# Mutational analysis of a nanobody designed against a Christensenella helix-turn-helix protein

## The starting design and its target

The starting design was a 125-residue nanobody (VHH) that could not be placed with confidence on its target, an HTH cro/C1-type domain-containing protein from Christensenella. All structures and changes in binding described here came from prediction, not from measurement.

The target sequence, which may represent one domain of the protein, was: MVMKKFKLLRLKMYDQDITQEDIAQHIANVLNNTCSISHISDLFNGRSSWRMDEAYAVLDLLKVPHSELHKYFPKDGERSCFVQI

The starting nanobody sequence was: DVQLVESGGGSVQAGGSLRLSCAASGKTSSIYKMGWFRQAPGKEREGVAAGSTSSDTTYYADSVKGRFTVSLDNAENTVYLQMNSLKPEDTALYYCAASTLPRRDGLRRRIYLYWGQGTQVTVSS

Backbone model:
Amino acid sequence: MVMKKFKLLRLKMYDQDITQEDIAQHIANVLNNTCSISHISDLFNGRSSWRMDEAYAVLDLLKVPHSELHKYFPKDGERSCFVQI
Amino acid sequence: DVQLVESGGGSVQAGGSLRLSCAASGKTSSIYKMGWFRQAPGKEREGVAAGSTSSDTTYYADSVKGRFTVSLDNAENTVYLQMNSLKPEDTALYYCAASTLPRRDGLRRRIYLYWGQGTQVTVSS
Repeated sequence: MVMKKFKLLRLKMYDQDITQEDIAQHIANVLNNTCSISHISDLFNGRSSWRMDEAYAVLDLLKVPHSELHKYFPKDGERSCFVQI
Repeated sequence: DVQLVESGGGSVQAGGSLRLSCAASGKTSSIYKMGWFRQAPGKEREGVAAGSTSSDTTYYADSVKGRFTVSLDNAENTVYLQMNSLKPEDTALYYCAASTLPRRDGLRRRIYLYWGQGTQVTVSS
């Protein structure tokens, strides 16, 4: 089974009906940068690292306090958890 | 870092009209949709009308189509709601809301990150 990075973040997005495309658009609009769906895919799969400003922007969209950053963006991307419904 | 201030609420007789305004300030360049929601006592907050800051796309609840008109002034970062032919069932607290998400359904509450404090509209029979 392939290990999924950022499992708590993915669950929060599912609960709030927020897609990776929504994340990409939000980051681009808030940070005045281009943020492609492929860049977001790379971040969620660990092929690229989250910048702090990107991570905080995601927490804002999900209405999560910035103090919980480490919970949703752990050092190794929440590895070793298997996704349950 | 986006603040929304509503105005224009009040009391009116059934059949009357009101115009709501909502001015956005702060990091307004991140806003791609602005809209109006309402909440009557004991009911869920529901979408009323919304518009895009980047296109002519507008959204209306079925209950207000033909009576309410949403419009945006992008130069002033302001959204308006013209409410005509008001009915007692339109009585509610009306909230202005803003979203950074340009392509989602504008009446979905969940896509709105920024909210005003609300302005009361009361329609008497």

Residues were numbered sequentially along each chain rather than by an antibody scheme. Each mutant was made from the best design so far and compared with it.

## The nanobody's CDR3 and CDR1 loops

The mutation R103T replaced a long, positively charged CDR3 side chain with a short, neutral one. Because the starting design had no settled position, Arg103 had no identifiable partner on the target. Predicted binding was reduced, and arginine was retained. The mutant's placement was also uncertain, so the loss could not be traced to a particular interaction.

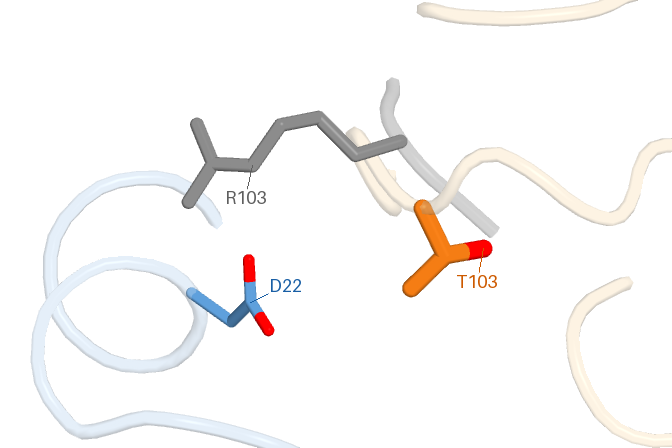
R103T is shown near target Asp22, with the old binder laid onto the new pose and, as in all close-ups, the old side chain gray, the new one orange and target residues blue. Here and below, any dashes link polar atoms that lie close in one sampled model; only those that persist from model to model count as bonds in the text.

Further along CDR3, L113Q exchanged a hydrophobic leucine, whose contacts were likewise unknown, for a polar glutamine. This mutant was predicted to bind worse and was set aside. It gave no reliable complex, leaving a preference for a nonpolar residue here as only a possibility.

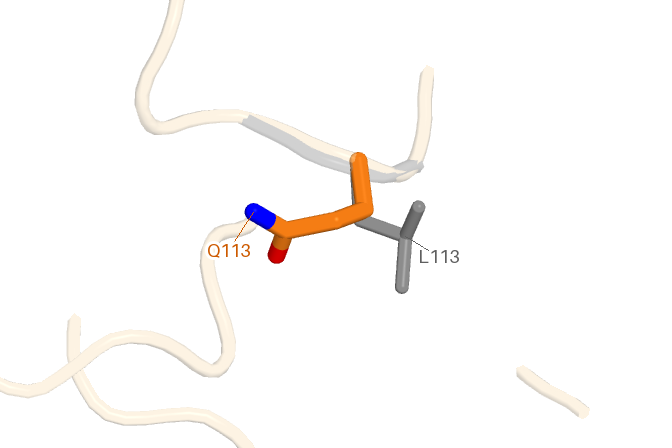
L113Q is shown with the old binder laid onto the new pose and no target residue near enough to be drawn.

T100A removed the hydroxyl and the branching methyl group from Thr100, another CDR3 residue without assignable contacts. The mutation was expected to hurt binding, and threonine stayed. The nanobody's position remained unresolved, so there was no telling which group had mattered.

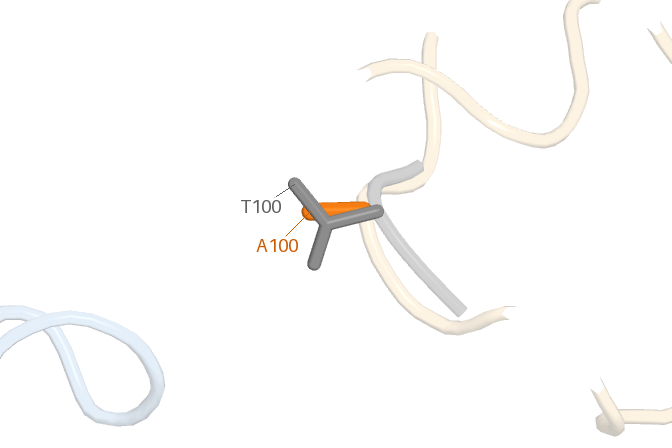
T100A is shown with the old binder superimposed on the new pose, without any target residue in drawing range.

In CDR1, Y32L put an aliphatic side chain in place of the aromatic ring and hydroxyl of Tyr32, whose partners were also undefined. The mutant was inferior by the score and was not kept. Again, no trustworthy arrangement of the two proteins emerged to explain the result.

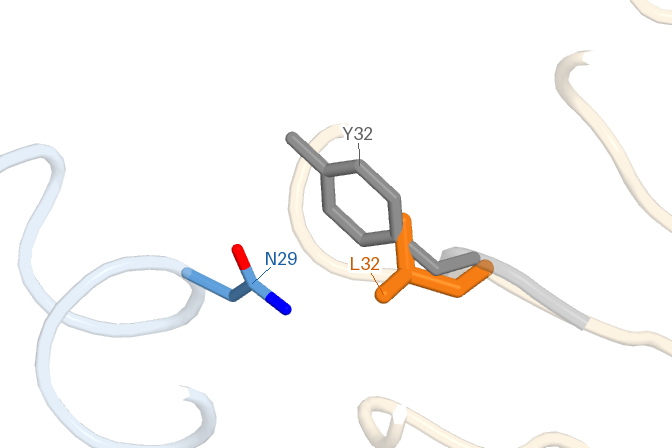
Y32L is shown beside target Asn29.

R110L substituted a hydrophobic leucine for the charged Arg110 of CDR3, for which no contacts could be established. The change was predicted to impair binding, and the starting sequence remained the best design so far. A need for polarity at this position was plausible, but the mutant's uncertain placement offered no structural support for it.

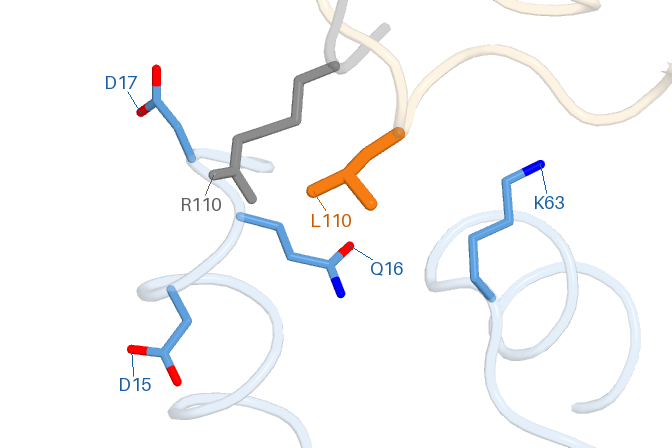
R110L is shown with target Asp15, Gln16, Asp17 and Lys63.

## The C-terminal side of CDR3

L113I kept the size and hydrophobicity of binder Leu113, which had no defined contacts, while moving its branch point closer to the backbone. Predicted binding was improved, and the mutation was carried forward. The complex could now be modelled with confidence, with Ile113 resting against Leu61 in a target helix. Isoleucine may have fitted this nonpolar surface better, or its β-branch may have restricted the loop to a suitable shape.

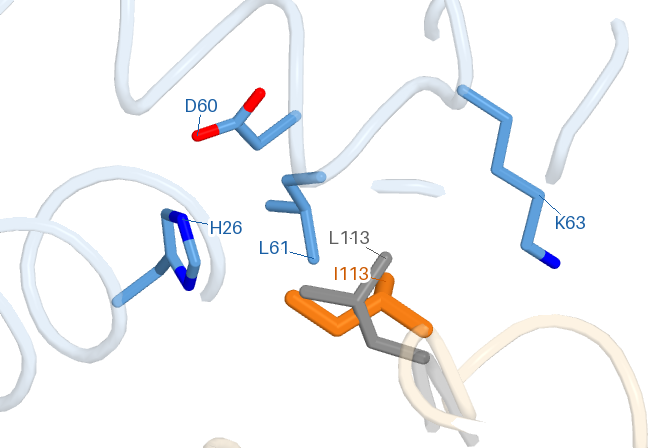
L113I is shown among target His26, Asp60, Leu61 and Lys63.

In this complex, binder Arg110 hydrogen-bonded to the backbone of target Asp15 and lay against Gln16, while its own backbone bonded to target Lys63. R110Q made the side chain shorter and neutral but left it polar. The mutant was predicted to bind better and became the best design so far. Gln110 preserved only the backbone hydrogen bond to Lys63, so the contacts did not explain the gain.

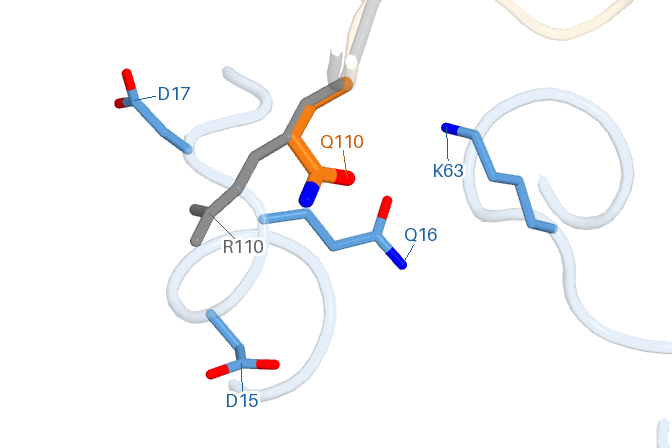
R110Q is shown alongside target Asp15, Gln16, Asp17 and Lys63.

I113Q introduced a polar amide where binder Ile113 had met target Leu61. Predicted binding fell sharply, and isoleucine was retained. The nanobody no longer had a dependable position on the target. Glutamine had now fared worse than both leucine and isoleucine, suggesting that an amide, which is costly to remove from water, was a poor partner for the hydrocarbon side chain of Leu61.

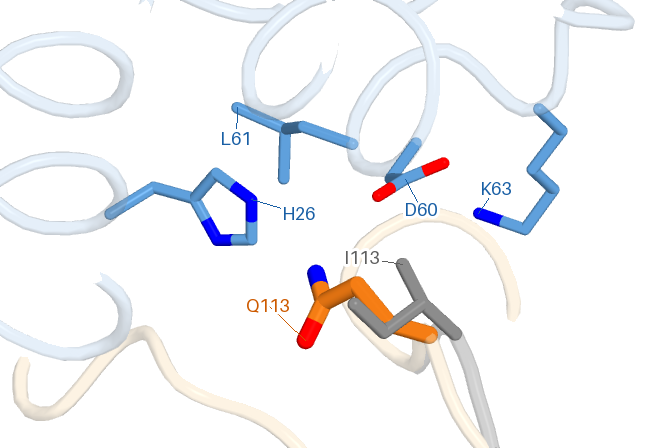
I113Q is shown with target His26, Asp60, Leu61 and Lys63.

## CDR3 and the target helices

Binder Thr100 hydrogen-bonded to target His26, packed against His26 and Val30, and bonded through its backbone to Asn29, all on one target helix. T100H placed an imidazole ring at this site. The mutant was predicted to bind far worse and was discarded. No reliable complex was obtained, but the ring was probably too bulky for a position held so close to the helix.

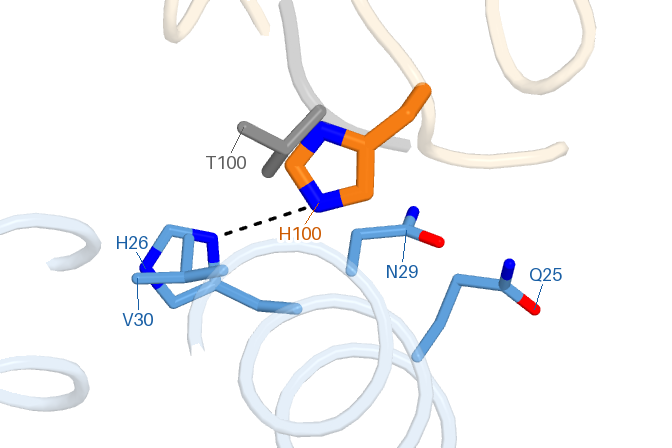
T100H is shown with target Gln25, His26, Asn29 and Val30.

T100S preserved the hydroxyl of the same threonine but removed the methyl group from a side chain that touched target His26 and Val30. Predicted binding was reduced, so threonine again stayed. Ser100 maintained the hydrogen bonds to His26 and Asn29 but lost the packing. Elsewhere, binder Leu101 gained contact with target Gln25 and the backbone of binder Tyr112 bonded to target Lys63, while binder Arg103 lost a salt bridge to target Glu21. The methyl group appeared useful, although these wider shifts could also have contributed.

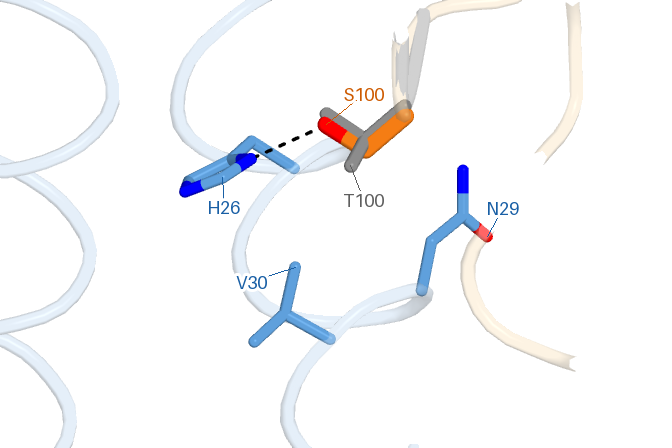
T100S is shown beside target His26, Asn29 and Val30.

Y112N replaced binder Tyr112, which only grazed target Lys63, with the much smaller asparagine. The mutation was expected to hurt binding severely and was not adopted. The mutant could not be positioned with any certainty, an effect that the tyrosine's marginal contact did not explain. One possibility was that the aromatic ring supported the conformation of CDR3 and thereby the contacts of other residues.

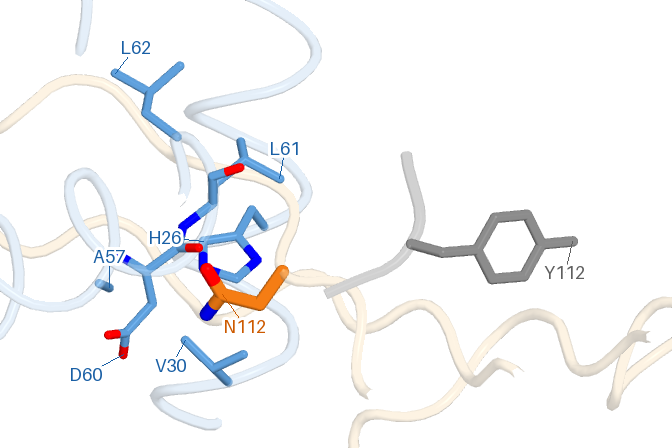
Y112N is shown laid onto the earlier design's pose, with target His26, Val30, Ala57, Asp60, Leu61 and Leu62.

Binder Leu101 lay against target Asp22, His26 and Leu61, bridging two helical segments. L101R gave it a longer, positively charged side chain. This mutant was far inferior by the score, and leucine was kept. Its binding geometry was unresolved. Although Asp22 offered a possible charge partner, the space beside His26 and Leu61 probably suited a compact nonpolar group better than a guanidinium group.

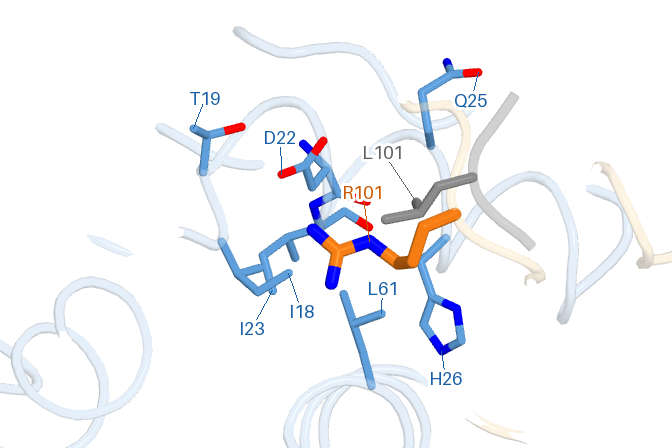
L101R is shown laid onto the earlier design's pose, among target residues including Ile18, Asp22, Gln25, His26 and Leu61.

## CDR1 and CDR3 along the helix bearing target Asn29

In the best design so far, which carried L113I and R110Q, Tyr32 of CDR1 leaned on target Asn29. Y32R exchanged its ring for a flexible, charged side chain. The mutation was predicted to improve binding and was carried forward. Arg32 still packed against Asn29 and added a hydrogen bond to it. The reach and hydrogen-bond donors of arginine probably suited this polar residue, whereas the leucine tried earlier had no such donors in its side chain.

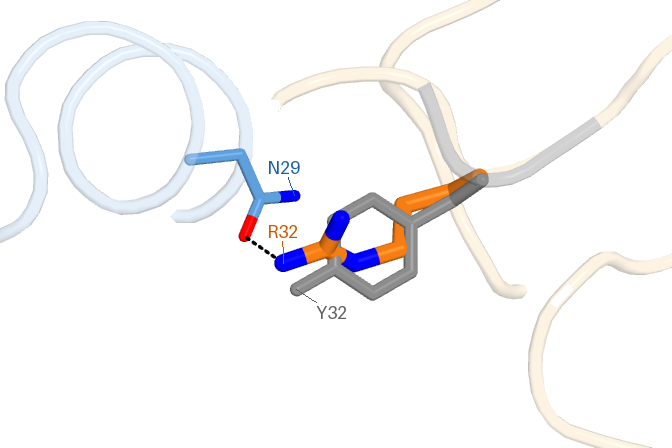
Y32R is shown next to target Asn29.

T100S was then tested in the presence of Arg32. Here binder Thr100 still hydrogen-bonded to target His26 and Asn29 and packed against His26, but no longer against Val30. The mutant was predicted to bind worse and was dropped. Serine once more kept the hydrogen bonds and lost the packing on His26. The same result in two backgrounds suggested that close contact with this histidine mattered in addition to hydrogen bonding.

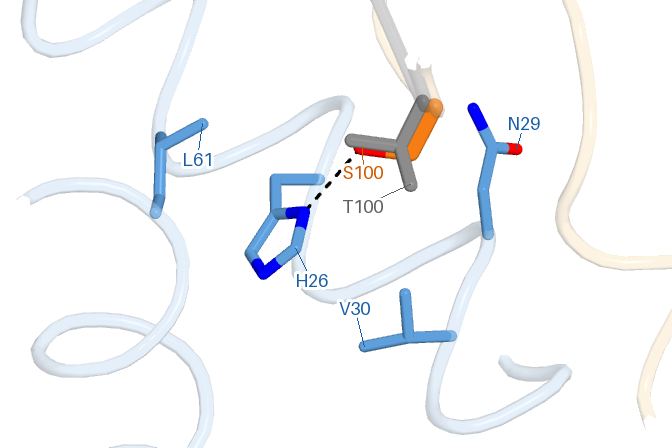
T100S is shown with target His26, Asn29, Val30 and Leu61.

L101I shifted the branch point of the binder leucine that touched target Asp22, His26 and Leu61. Predicted binding was greatly reduced, and Leu101 remained. Ile101 reached Asp22 and Leu61 but not His26. Binder Thr100 regained contact with target Val30 and the backbone of binder Tyr112 bonded to target Lys63, but the salt bridge from binder Arg103 to target Glu21 disappeared. Hydrophobicity alone thus seemed insufficient: the exchange that had been favored at position 113 probably gave the wrong shape here.

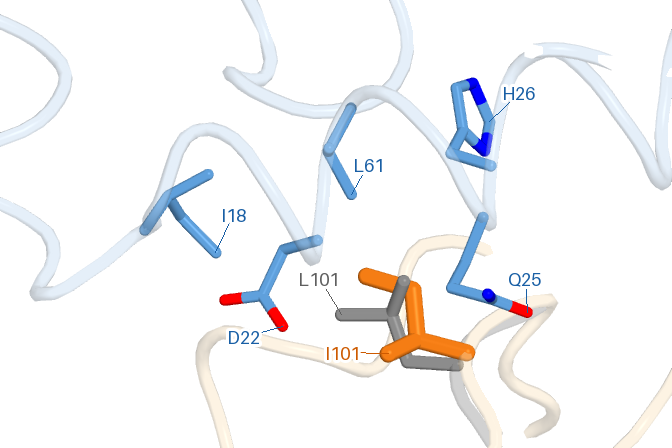
L101I is shown among target Ile18, Asp22, Gln25, His26 and Leu61.

The neighboring binder residue, Pro102, sat against target Gln25. P102T replaced its ring with a small polar side chain. The change was predicted to impair binding markedly and was rejected. The model no longer settled on a credible complex. Since proline restricts backbone rotation, it may have held Thr100 and Leu101 in position as well as providing a contact of its own.

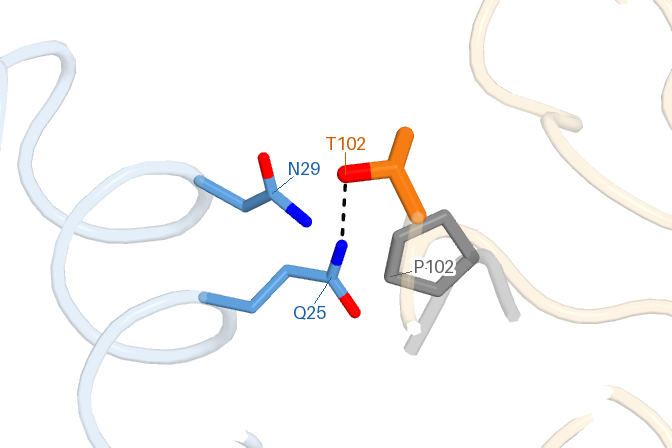
P102T is shown beside target Gln25 and Asn29.

L101K put an unbranched chain ending in a positive charge where binder Leu101 met target Asp22, His26 and Leu61. The mutant was predicted to bind much worse, leaving the best design so far unchanged. As with arginine, the resulting placement was too uncertain for contacts to be assigned. Any attraction to Asp22 apparently failed to compensate for the loss of leucine's fit.

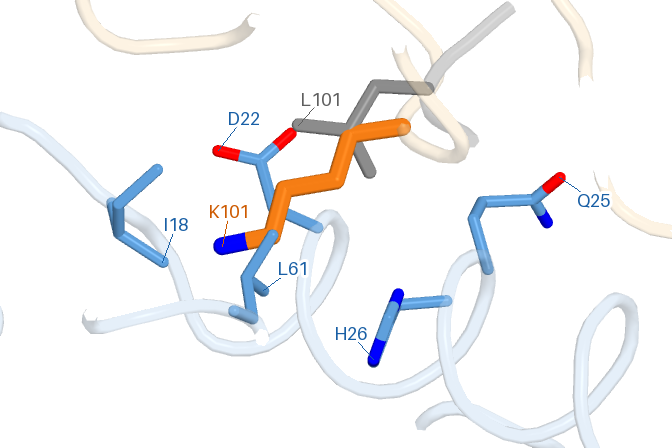
L101K is shown laid onto the earlier design's pose, with target Ile18, Asp22, Gln25, His26 and Leu61.

## Polar positions in CDR3 and CDR1

Q110K returned a positive charge to binder position 110, where glutamine made only a backbone hydrogen bond to target Lys63. The mutant was superior by the score and became the best design so far. Lys110 kept that bond, hydrogen-bonded to the backbone of target Asp15 and lay along Gln16. These additions may have helped, but arginine had made the same contacts and had lost to glutamine. Lysine's slimmer tip perhaps fitted at less cost, although lysine and arginine were never compared directly.

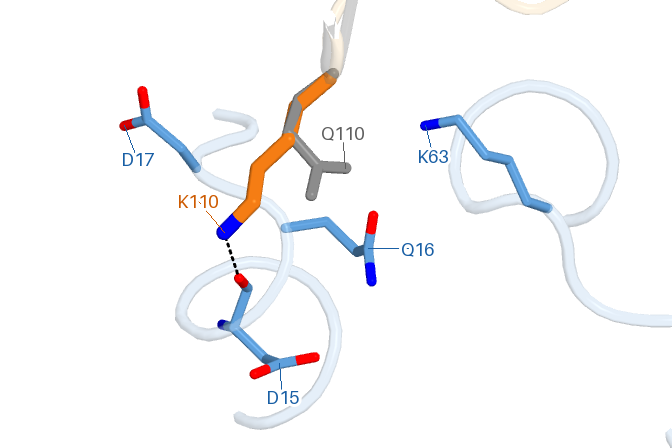
Q110K is shown with target Asp15, Gln16, Asp17 and Lys63.

R32H substituted a shorter, largely neutral histidine for binder Arg32, which both packed against and hydrogen-bonded to target Asn29. The mutation was expected to hurt binding, and arginine was retained. His32 made the same kinds of contact with Asn29, so these did not account for the difference. Arginine's length, flexibility or charge may have been responsible.

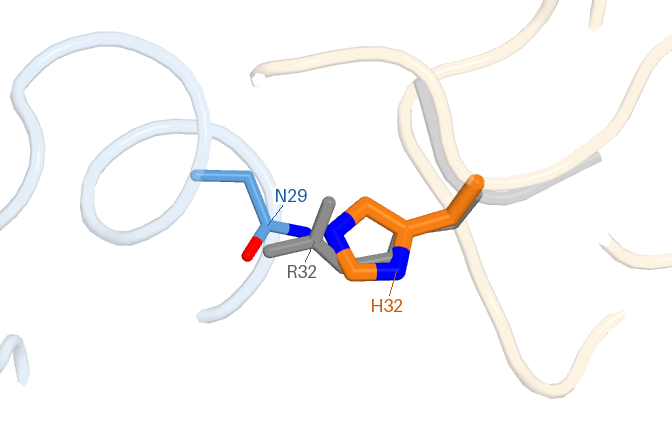
R32H is shown beside target Asn29.

## The interface as a whole

The best design overall carried Y32R, R110K and L113I relative to the start. It was predicted to bind far better than the starting nanobody, and its interface was modelled with confidence.

Its sequence was: DVQLVESGGGSVQAGGSLRLSCAASGKTSSIRKMGWFRQAPGKEREGVAAGSTSSDTTYYADSVKGRFTVSLDNAENTVYLQMNSLKPEDTALYYCAASTLPRRDGLRRKIYIYWGQGTQVTVSS

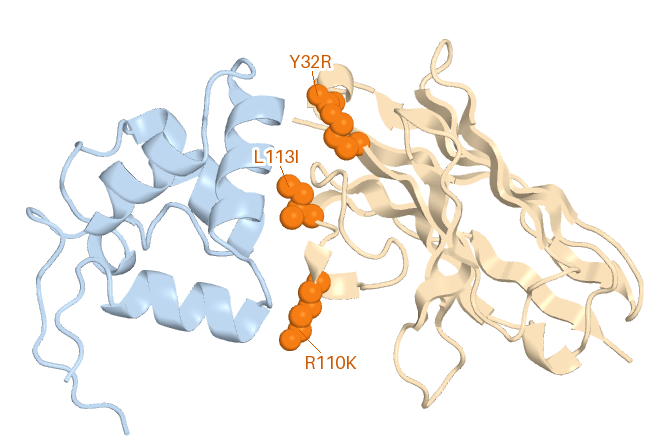
The whole final complex is shown with the target pale blue, the binder pale orange and the side chains that differ from the start as orange spheres.

The predictions favored a binder that used CDR3 to cover the target's helical surface from Asp22 to Val30, together with nearby Leu61. At its center were Thr100, offering both a hydroxyl and packing to target His26; Leu101, shaped to reach target Asp22, His26 and Leu61; and a rigid Pro102 against target Gln25. Isoleucine was preferred at binder position 113, beside target Leu61, and Tyr112 was worth preserving despite its slight direct contact.

Around this center, the predictions favored long, basic side chains: Arg32 against target Asn29, and Lys110 by target Asp15, Gln16 and Lys63. Binder Arg104 formed salt bridges with target Asp17 and Asp22 and bonded to the Asp17 backbone, while binder Ser30 touched target Val30, although neither position was tested by mutation.

The changes to avoid, according to the predictions, were a positive charge or β-branching at binder position 101, a smaller or bulkier residue at 100, glutamine at 113, and loss of the rings at 102 and 112. Leucine at 32 or 110, histidine at 32 and threonine at 103 were also disfavored. At the center of this interface, predicted binding appeared to depend on exact side-chain shape, down to a methyl group or the position of a branch.